# Nanobody replacements against the ribonuclease E inhibitor RraB

A tryptophan sits on a strand of Sphingomonadaceae RraB, in a site rich in aspartates and glutamates. The binder facing it is a nanobody.

Target, possibly one domain of the protein: MVGAAVIDAVADVEIRWQSHVVTLFDENAEVLRGMRDRGVDLDVERTVDFSHIFPTERDAHNFIQACSKAGFAAVKTTVADMDDFDVTVSKAMTPSCVQISETEDLLGKLASRHNGRADGWGFWSN

Starting nanobody: QVQLVETGGGLVQPGGSLRLSCTASGFAFRRINMTWYRQAPGKQRELVAVIRGASGSTNYTDSVRGRFTISRDNTKNMVYLQMNSLKPEDTAVYYCNVGNADSWGQGTQVTVSS

Numbering is sequential along each chain, without an antibody scheme. The structures and effects are all computational, so prediction rather than experiment decides every outcome. Each mutant is built on and compared with the working design, the best nanobody so far, and is carried forward only if it does better.

1. What does p.Arg52Trp + p.Asn59Ile do in CDR2?

Prediction: The modelled interface deteriorates. Binder Arg52 forms salt bridges with target Asp81, Asp84, Asp86 and Asp119, while Asn59 rests on target Met82. The mutant has no reliable pose, so blaming the loss of charge beside this acidic patch is only an inference.

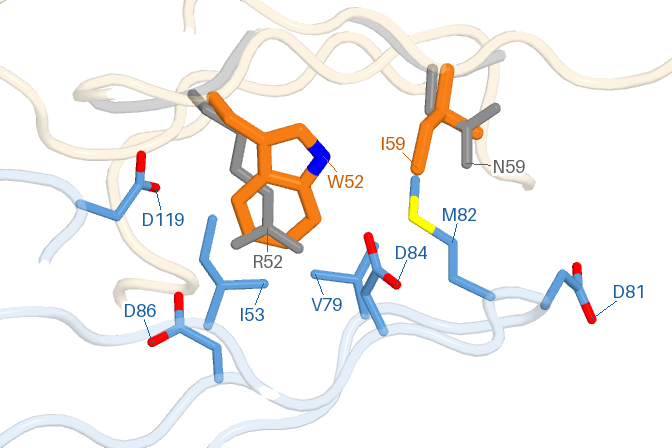
Binder p.Arg52Trp + p.Asn59Ile near target Asp81, Met82, Asp84, Asp86 and Asp119, with old side chains gray, new ones orange and target residues blue. The close-ups each come from a single predicted structure, whose polar contacts are dashed; a bond that most other predictions lack is treated as absent in the text.

2. How does p.Ala54His + p.Asn100Val fare?

Prediction: The pair is predicted to be tolerated, without gain. Ala54 in CDR2 lies against target Asp119, and Asn100 in CDR3 grazes target Thr77 and Thr78. The mutant's placement is too uncertain to interpret its contacts.

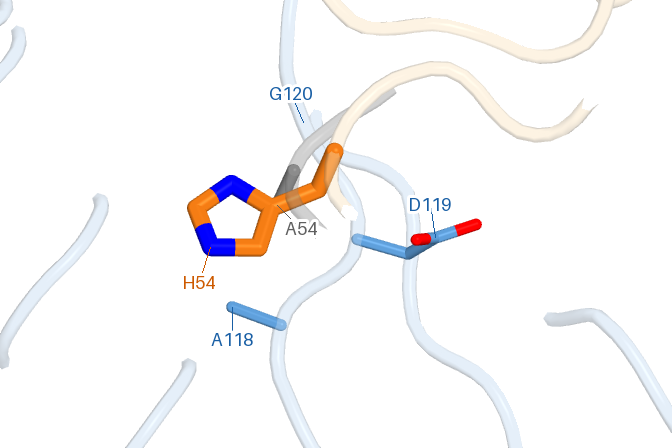
Binder p.Ala54His near target Ala118, Asp119 and Gly120.

3. What follows from p.Arg30Gly in CDR1 + p.Gly53Asp in CDR2?

Prediction: Predicted affinity is essentially unchanged. Position 30 exchanges packing on target Val31 for a backbone hydrogen bond with target Trp121. Asp53 presses closer to target Asp119 than glycine does, but brings a like charge. Gains and costs may cancel.

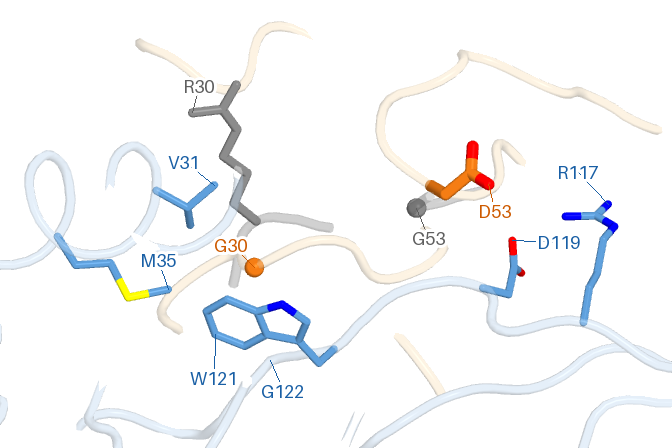
Binder p.Arg30Gly + p.Gly53Asp near target Val31, Asp119 and Trp121.

4. How does CDR2 respond to p.Arg52His + p.Ala54Met?

Prediction: The predicted effect is neutral. His52 loses the arginine's salt bridges but still touches target Ile53 and hydrogen-bonds to target Asp84. Met54 adds a backbone hydrogen bond to target Asp119. Arginine at 52 therefore seems dispensable, at least with this partner.

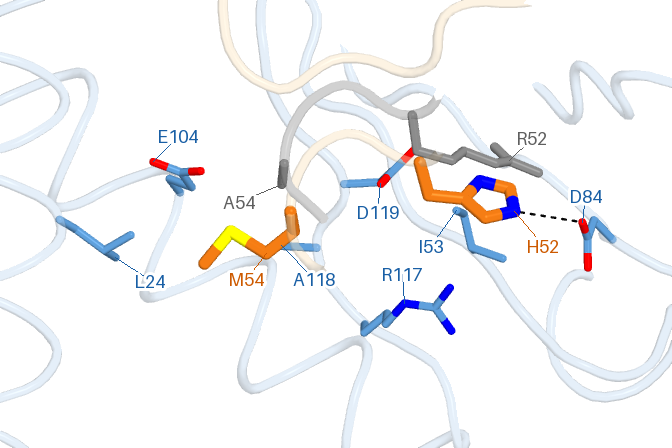
Binder p.Arg52His + p.Ala54Met near target Ile53, Asp84 and Asp119.

5. What is the effect of p.Arg30Phe + p.Ala101Ser?

Prediction: The modelled interface holds about level. Phe30 in CDR1 keeps the contact with target Val31 and adds a backbone bond to target Trp121. In CDR3, Ser101 leans on target Trp124 as alanine does.

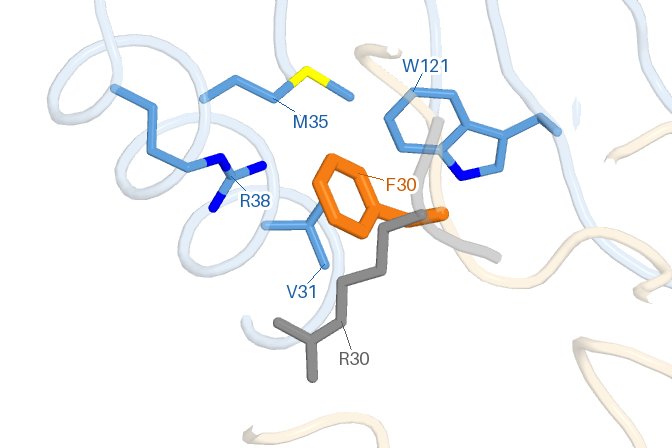
Binder p.Arg30Phe near target Val31, Met35 and Trp121.

6. What happens with p.Asn33Arg in CDR1 + p.Ser55Asp in CDR2?

Prediction: Predicted affinity increases greatly, and this mutant becomes the working design. Position 33 turns a hydrogen bond with target Asp86 into a salt bridge. Position 55, previously just brushing target Asp119, now pairs with target Arg117. Binder Arg30 also gains salt bridges to target Glu27 and Glu104, while binder Arg31 loses Glu104. Charge matching probably helps, though neither replacement can be credited alone.

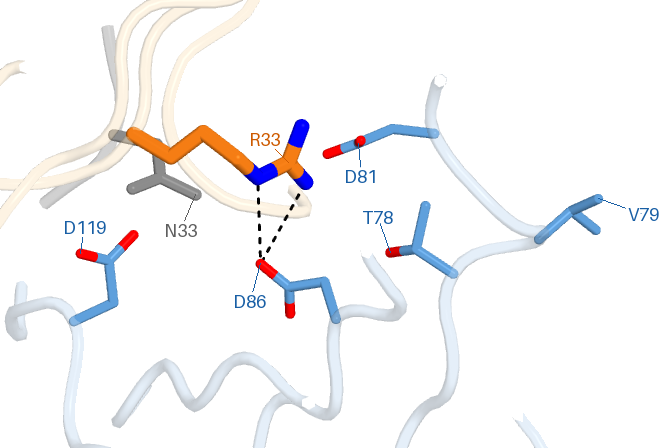
Binder p.Asn33Arg near target Thr78, Asp81 and Asp86.

7. What does p.Arg52Tyr + p.Ala101Asn bring?

Prediction: The predicted effect is positive, and both replacements join the working design. In CDR2, Tyr52 gives up salt bridges with target Asp81 and Asp84, instead packing against target Ile53, Ala80 and Asp119 and hydrogen-bonding to Asp81. A ring with a hydroxyl plausibly suits this partly greasy, partly acidic spot. Asn101 in CDR3 retains the contact with target Trp124.

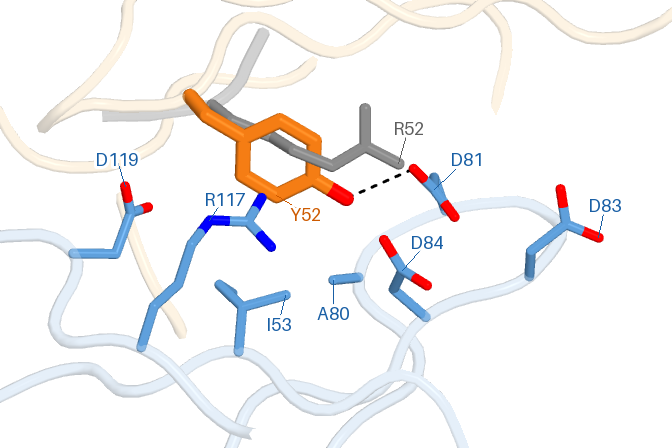
Binder p.Arg52Tyr near target Ile53, Ala80, Asp81 and Asp119.

8. How does p.Arg33Lys + p.Tyr52Ser compare?

Prediction: The pair is predicted to be severely damaging. Lys33 in CDR1 preserves the salt bridge to target Asp86 but no longer packs on target Ala80. Ser52 in CDR2 loses the ring's packing and its bond to target Asp81. Keeping the charge at 33 is not enough, perhaps because side-chain bulk matters here too.

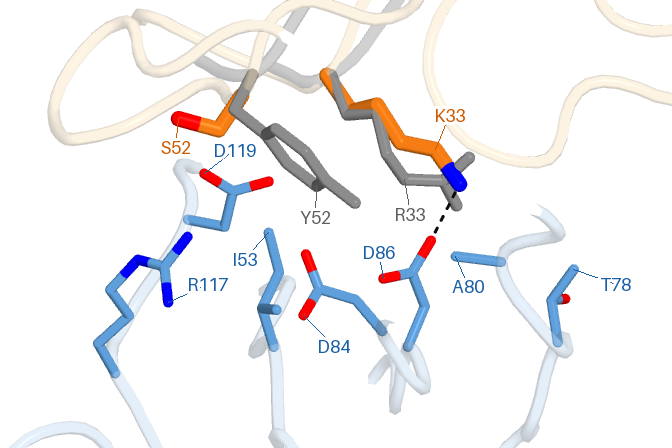
Binder p.Arg33Lys + p.Tyr52Ser near target Ile53, Ala80 and Asp86.

9. What results from p.Arg30Asn in CDR1 + p.Ala54Arg in CDR2?

Prediction: The modelled interface improves, making this the working design. Asn30 trades salt bridges with target Glu27 and Glu104 for hydrogen bonds to target Glu27 and Asn28, keeping its contacts with target Val31 and Trp121. Arg54 retains alanine's backbone bond to target Asp119 and forms a salt bridge with Glu27. The two seem to share the work of engaging this helix.

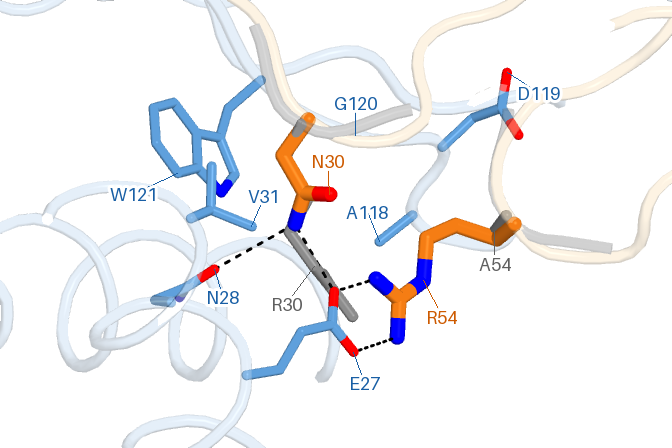
Binder p.Arg30Asn + p.Ala54Arg near target Glu27, Asn28, Asp119 and Trp121.

10. What does p.Phe27Leu + p.Asn30Thr do in CDR1?

Prediction: Predicted affinity decreases. Phe27 spans target Gly122, Phe123 and Trp124, whereas leucine reaches only Trp124. Thr30 packs on target Val31 and Met35 but lacks the bonds to target Glu27, Asn28 and Trp121. Either loss could loosen the loop's grip.

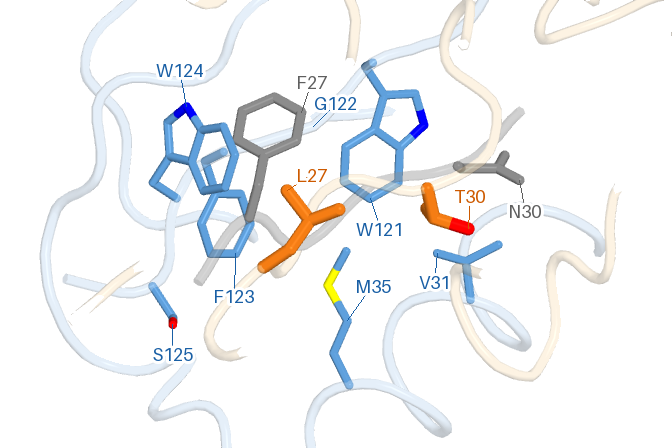
Binder p.Phe27Leu + p.Asn30Thr near target Val31, Met35 and Trp121 to Trp124.

11. How does p.Phe29Glu + p.Val50Leu turn out?

Prediction: The predicted effect is strongly negative. Position 29 in CDR1 only skims the target with either side chain, and Leu50 in CDR2 loses valine's packing on target Asp81. These direct contacts hardly explain so large a drop. Phe29 may support its own loop, a role that charged glutamate would fill poorly.

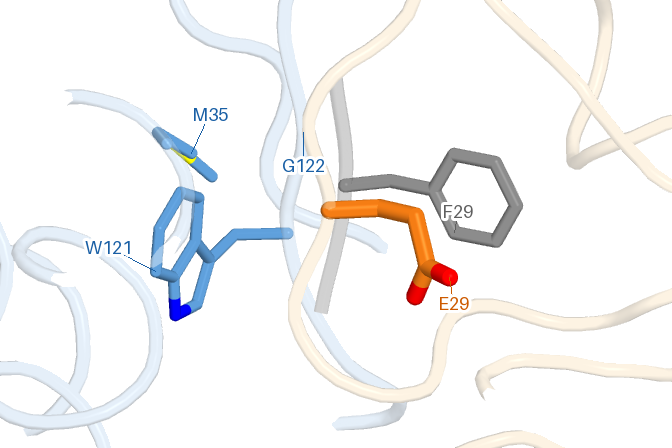
Binder p.Phe29Glu near target Met35, Trp121 and Gly122.

12. What comes of p.Gly26Ala + p.Val50Lys?

Prediction: The modelled interface deteriorates. Ala26 in CDR1 keeps the backbone bonds to target Ser125 and adds packing on target Trp124. Lys50 in CDR2, where valine simply rests on target Asp81, forms salt bridges with Asp81 and Asp84. However, binder Arg33 and Tyr52 both lose target Ala80, which may outweigh the added contacts.

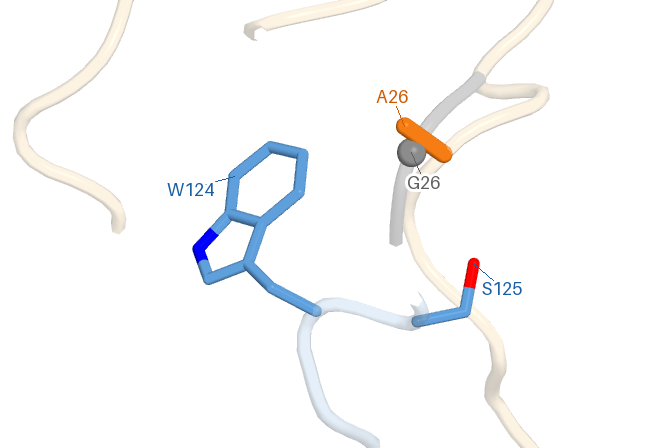
Binder p.Gly26Ala near target Trp124 and Ser125.

13. What does p.Gly53Asn + p.Asp55Phe mean for CDR2?

Prediction: These replacements are predicted to be damaging. Asn53 keeps the backbone bond to target Asp119 and adds packing there. Phe55 makes no lasting target contact, so the salt bridge to target Arg117 disappears, a plausible cause of the decline.

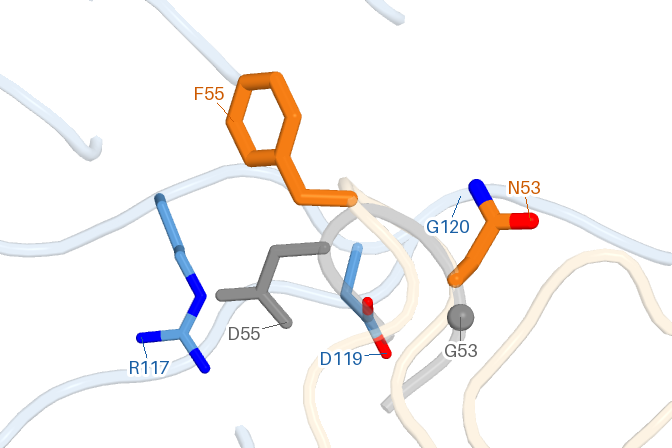
Binder p.Gly53Asn + p.Asp55Phe near target Arg117 and Asp119.

14. What is the outcome of p.Ile32Pro + p.Tyr52Arg?

Prediction: Predicted affinity decreases sharply. Ile32 in CDR1 packs against target Ser51 and Trp121; proline loses both and may distort the loop. Arg52 in CDR2 pairs with target Asp84, but lacks tyrosine's contacts with target Ala80 and Asp81 and sits near the like charge of target Arg117.

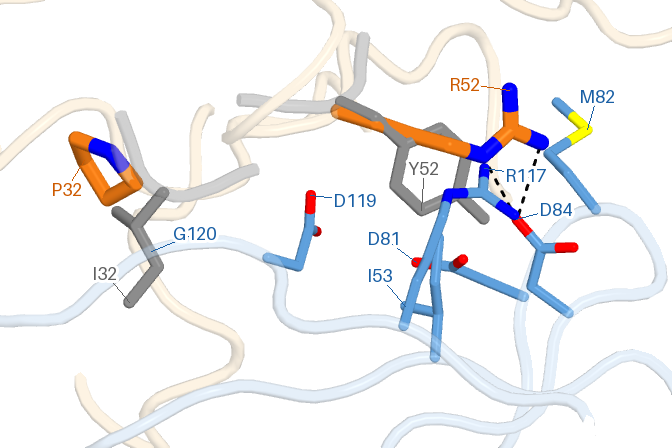
Binder p.Ile32Pro + p.Tyr52Arg near target Ile53, Asp84, Arg117 and Asp119.

15. How does CDR1 take p.Phe27Ile + p.Arg33Val?

Prediction: The modelled interface deteriorates greatly. Ile27, like leucine, touches target Trp124 but loses Gly122 and Phe123. Val33 keeps a backbone bond to target Asp119, yet is short and uncharged, forfeiting both the packing on target Ala80 and the salt bridge to Asp86. Both changes may contribute.

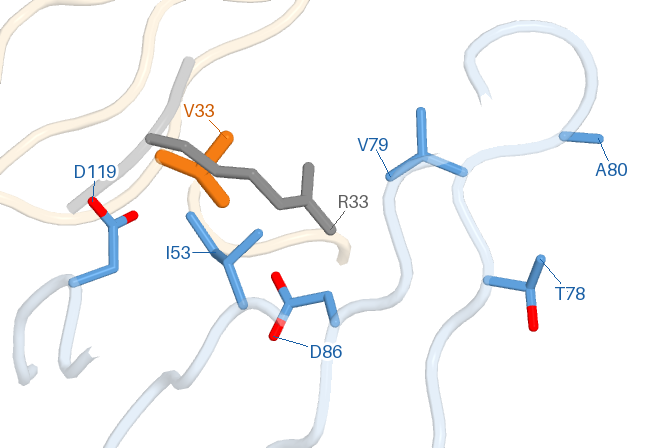
Binder p.Arg33Val near target Ala80, Asp86 and Asp119.

16. What happens with p.Val50Leu + p.Asn101Ser?

Prediction: The predicted effect is negative. Position 50 in CDR2 shifts its packing from target Asp81 to Met82, while position 101 in CDR3 grazes target Trp124 either way. As with Lys50, binder Arg33 and Tyr52 lose target Ala80, suggesting that a longer side chain at 50 disturbs its neighbours.

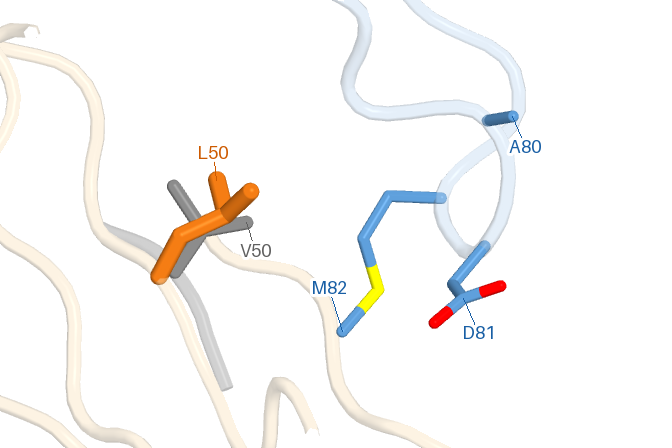
Binder p.Val50Leu near target Ala80, Asp81 and Met82.

17. What does p.Arg54Val + p.Gly99Asn do?

Prediction: The combination is predicted to be highly damaging. Val54 in CDR2 stays against target Asp119 but cannot form the salt bridge with target Glu27. In CDR3, where Gly99 has no lasting contact, asparagine hydrogen-bonds to target Ser51. Losing the charge, glycine's flexibility or both may be responsible.

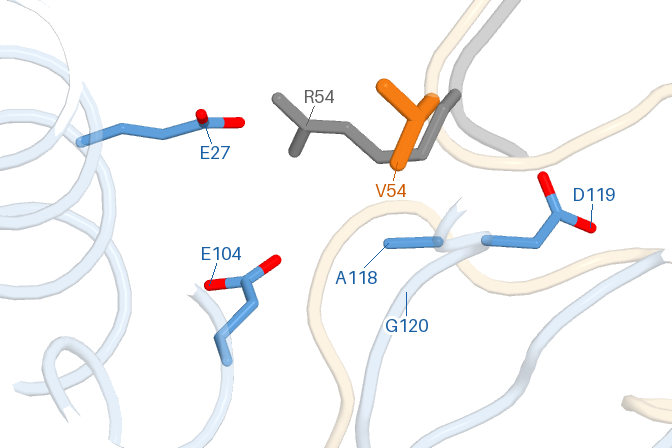
Binder p.Arg54Val near target Glu27, Ala118 and Asp119.

The best design overall is mutant 9, carrying p.Arg30Asn + p.Asn33Arg + p.Arg52Tyr + p.Ala54Arg + p.Ser55Asp + p.Ala101Asn. Its interface is confidently modelled, and its predicted affinity is far above that of the start.

Final nanobody: QVQLVETGGGLVQPGGSLRLSCTASGFAFNRIRMTWYRQAPGKQRELVAVIYGRDGSTNYTDSVRGRFTISRDNTKNMVYLQMNSLKPEDTAVYYCNVGNNDSWGQGTQVTVSS

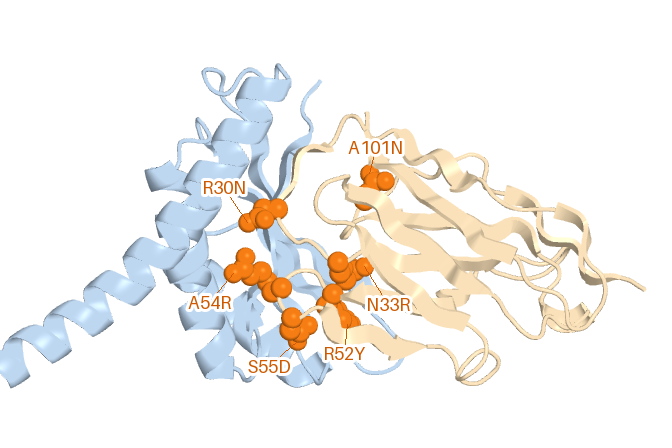
The final complex, with the target pale blue, the binder pale orange and side chains that differ from the start as orange spheres.

What does this target want from a binder? Because the replacements come in pairs, individual preferences remain inferences. The predictions favor matched charges: binder Arg33 at target Asp86, Arg54 at target Glu27 and Asp55 at target Arg117. They also favor a hydroxyl-bearing ring, binder Tyr52, against target Ile53, Ala80 and Asp81.

Along the target strand from Trp121 to Trp124, the predictions favor aromatic Phe27 and hydrophobic Ile32 in the binder, with polar Asn30 linking that strand to the helix at target Glu27 and Asn28. They disfavor mutants that shrink binder positions 27, 33 or 52, lengthen Val50, put an acid at 29 or proline at 32, or remove the charge at 54 or 55. Extra salt bridges alone do not guarantee a better modelled interface.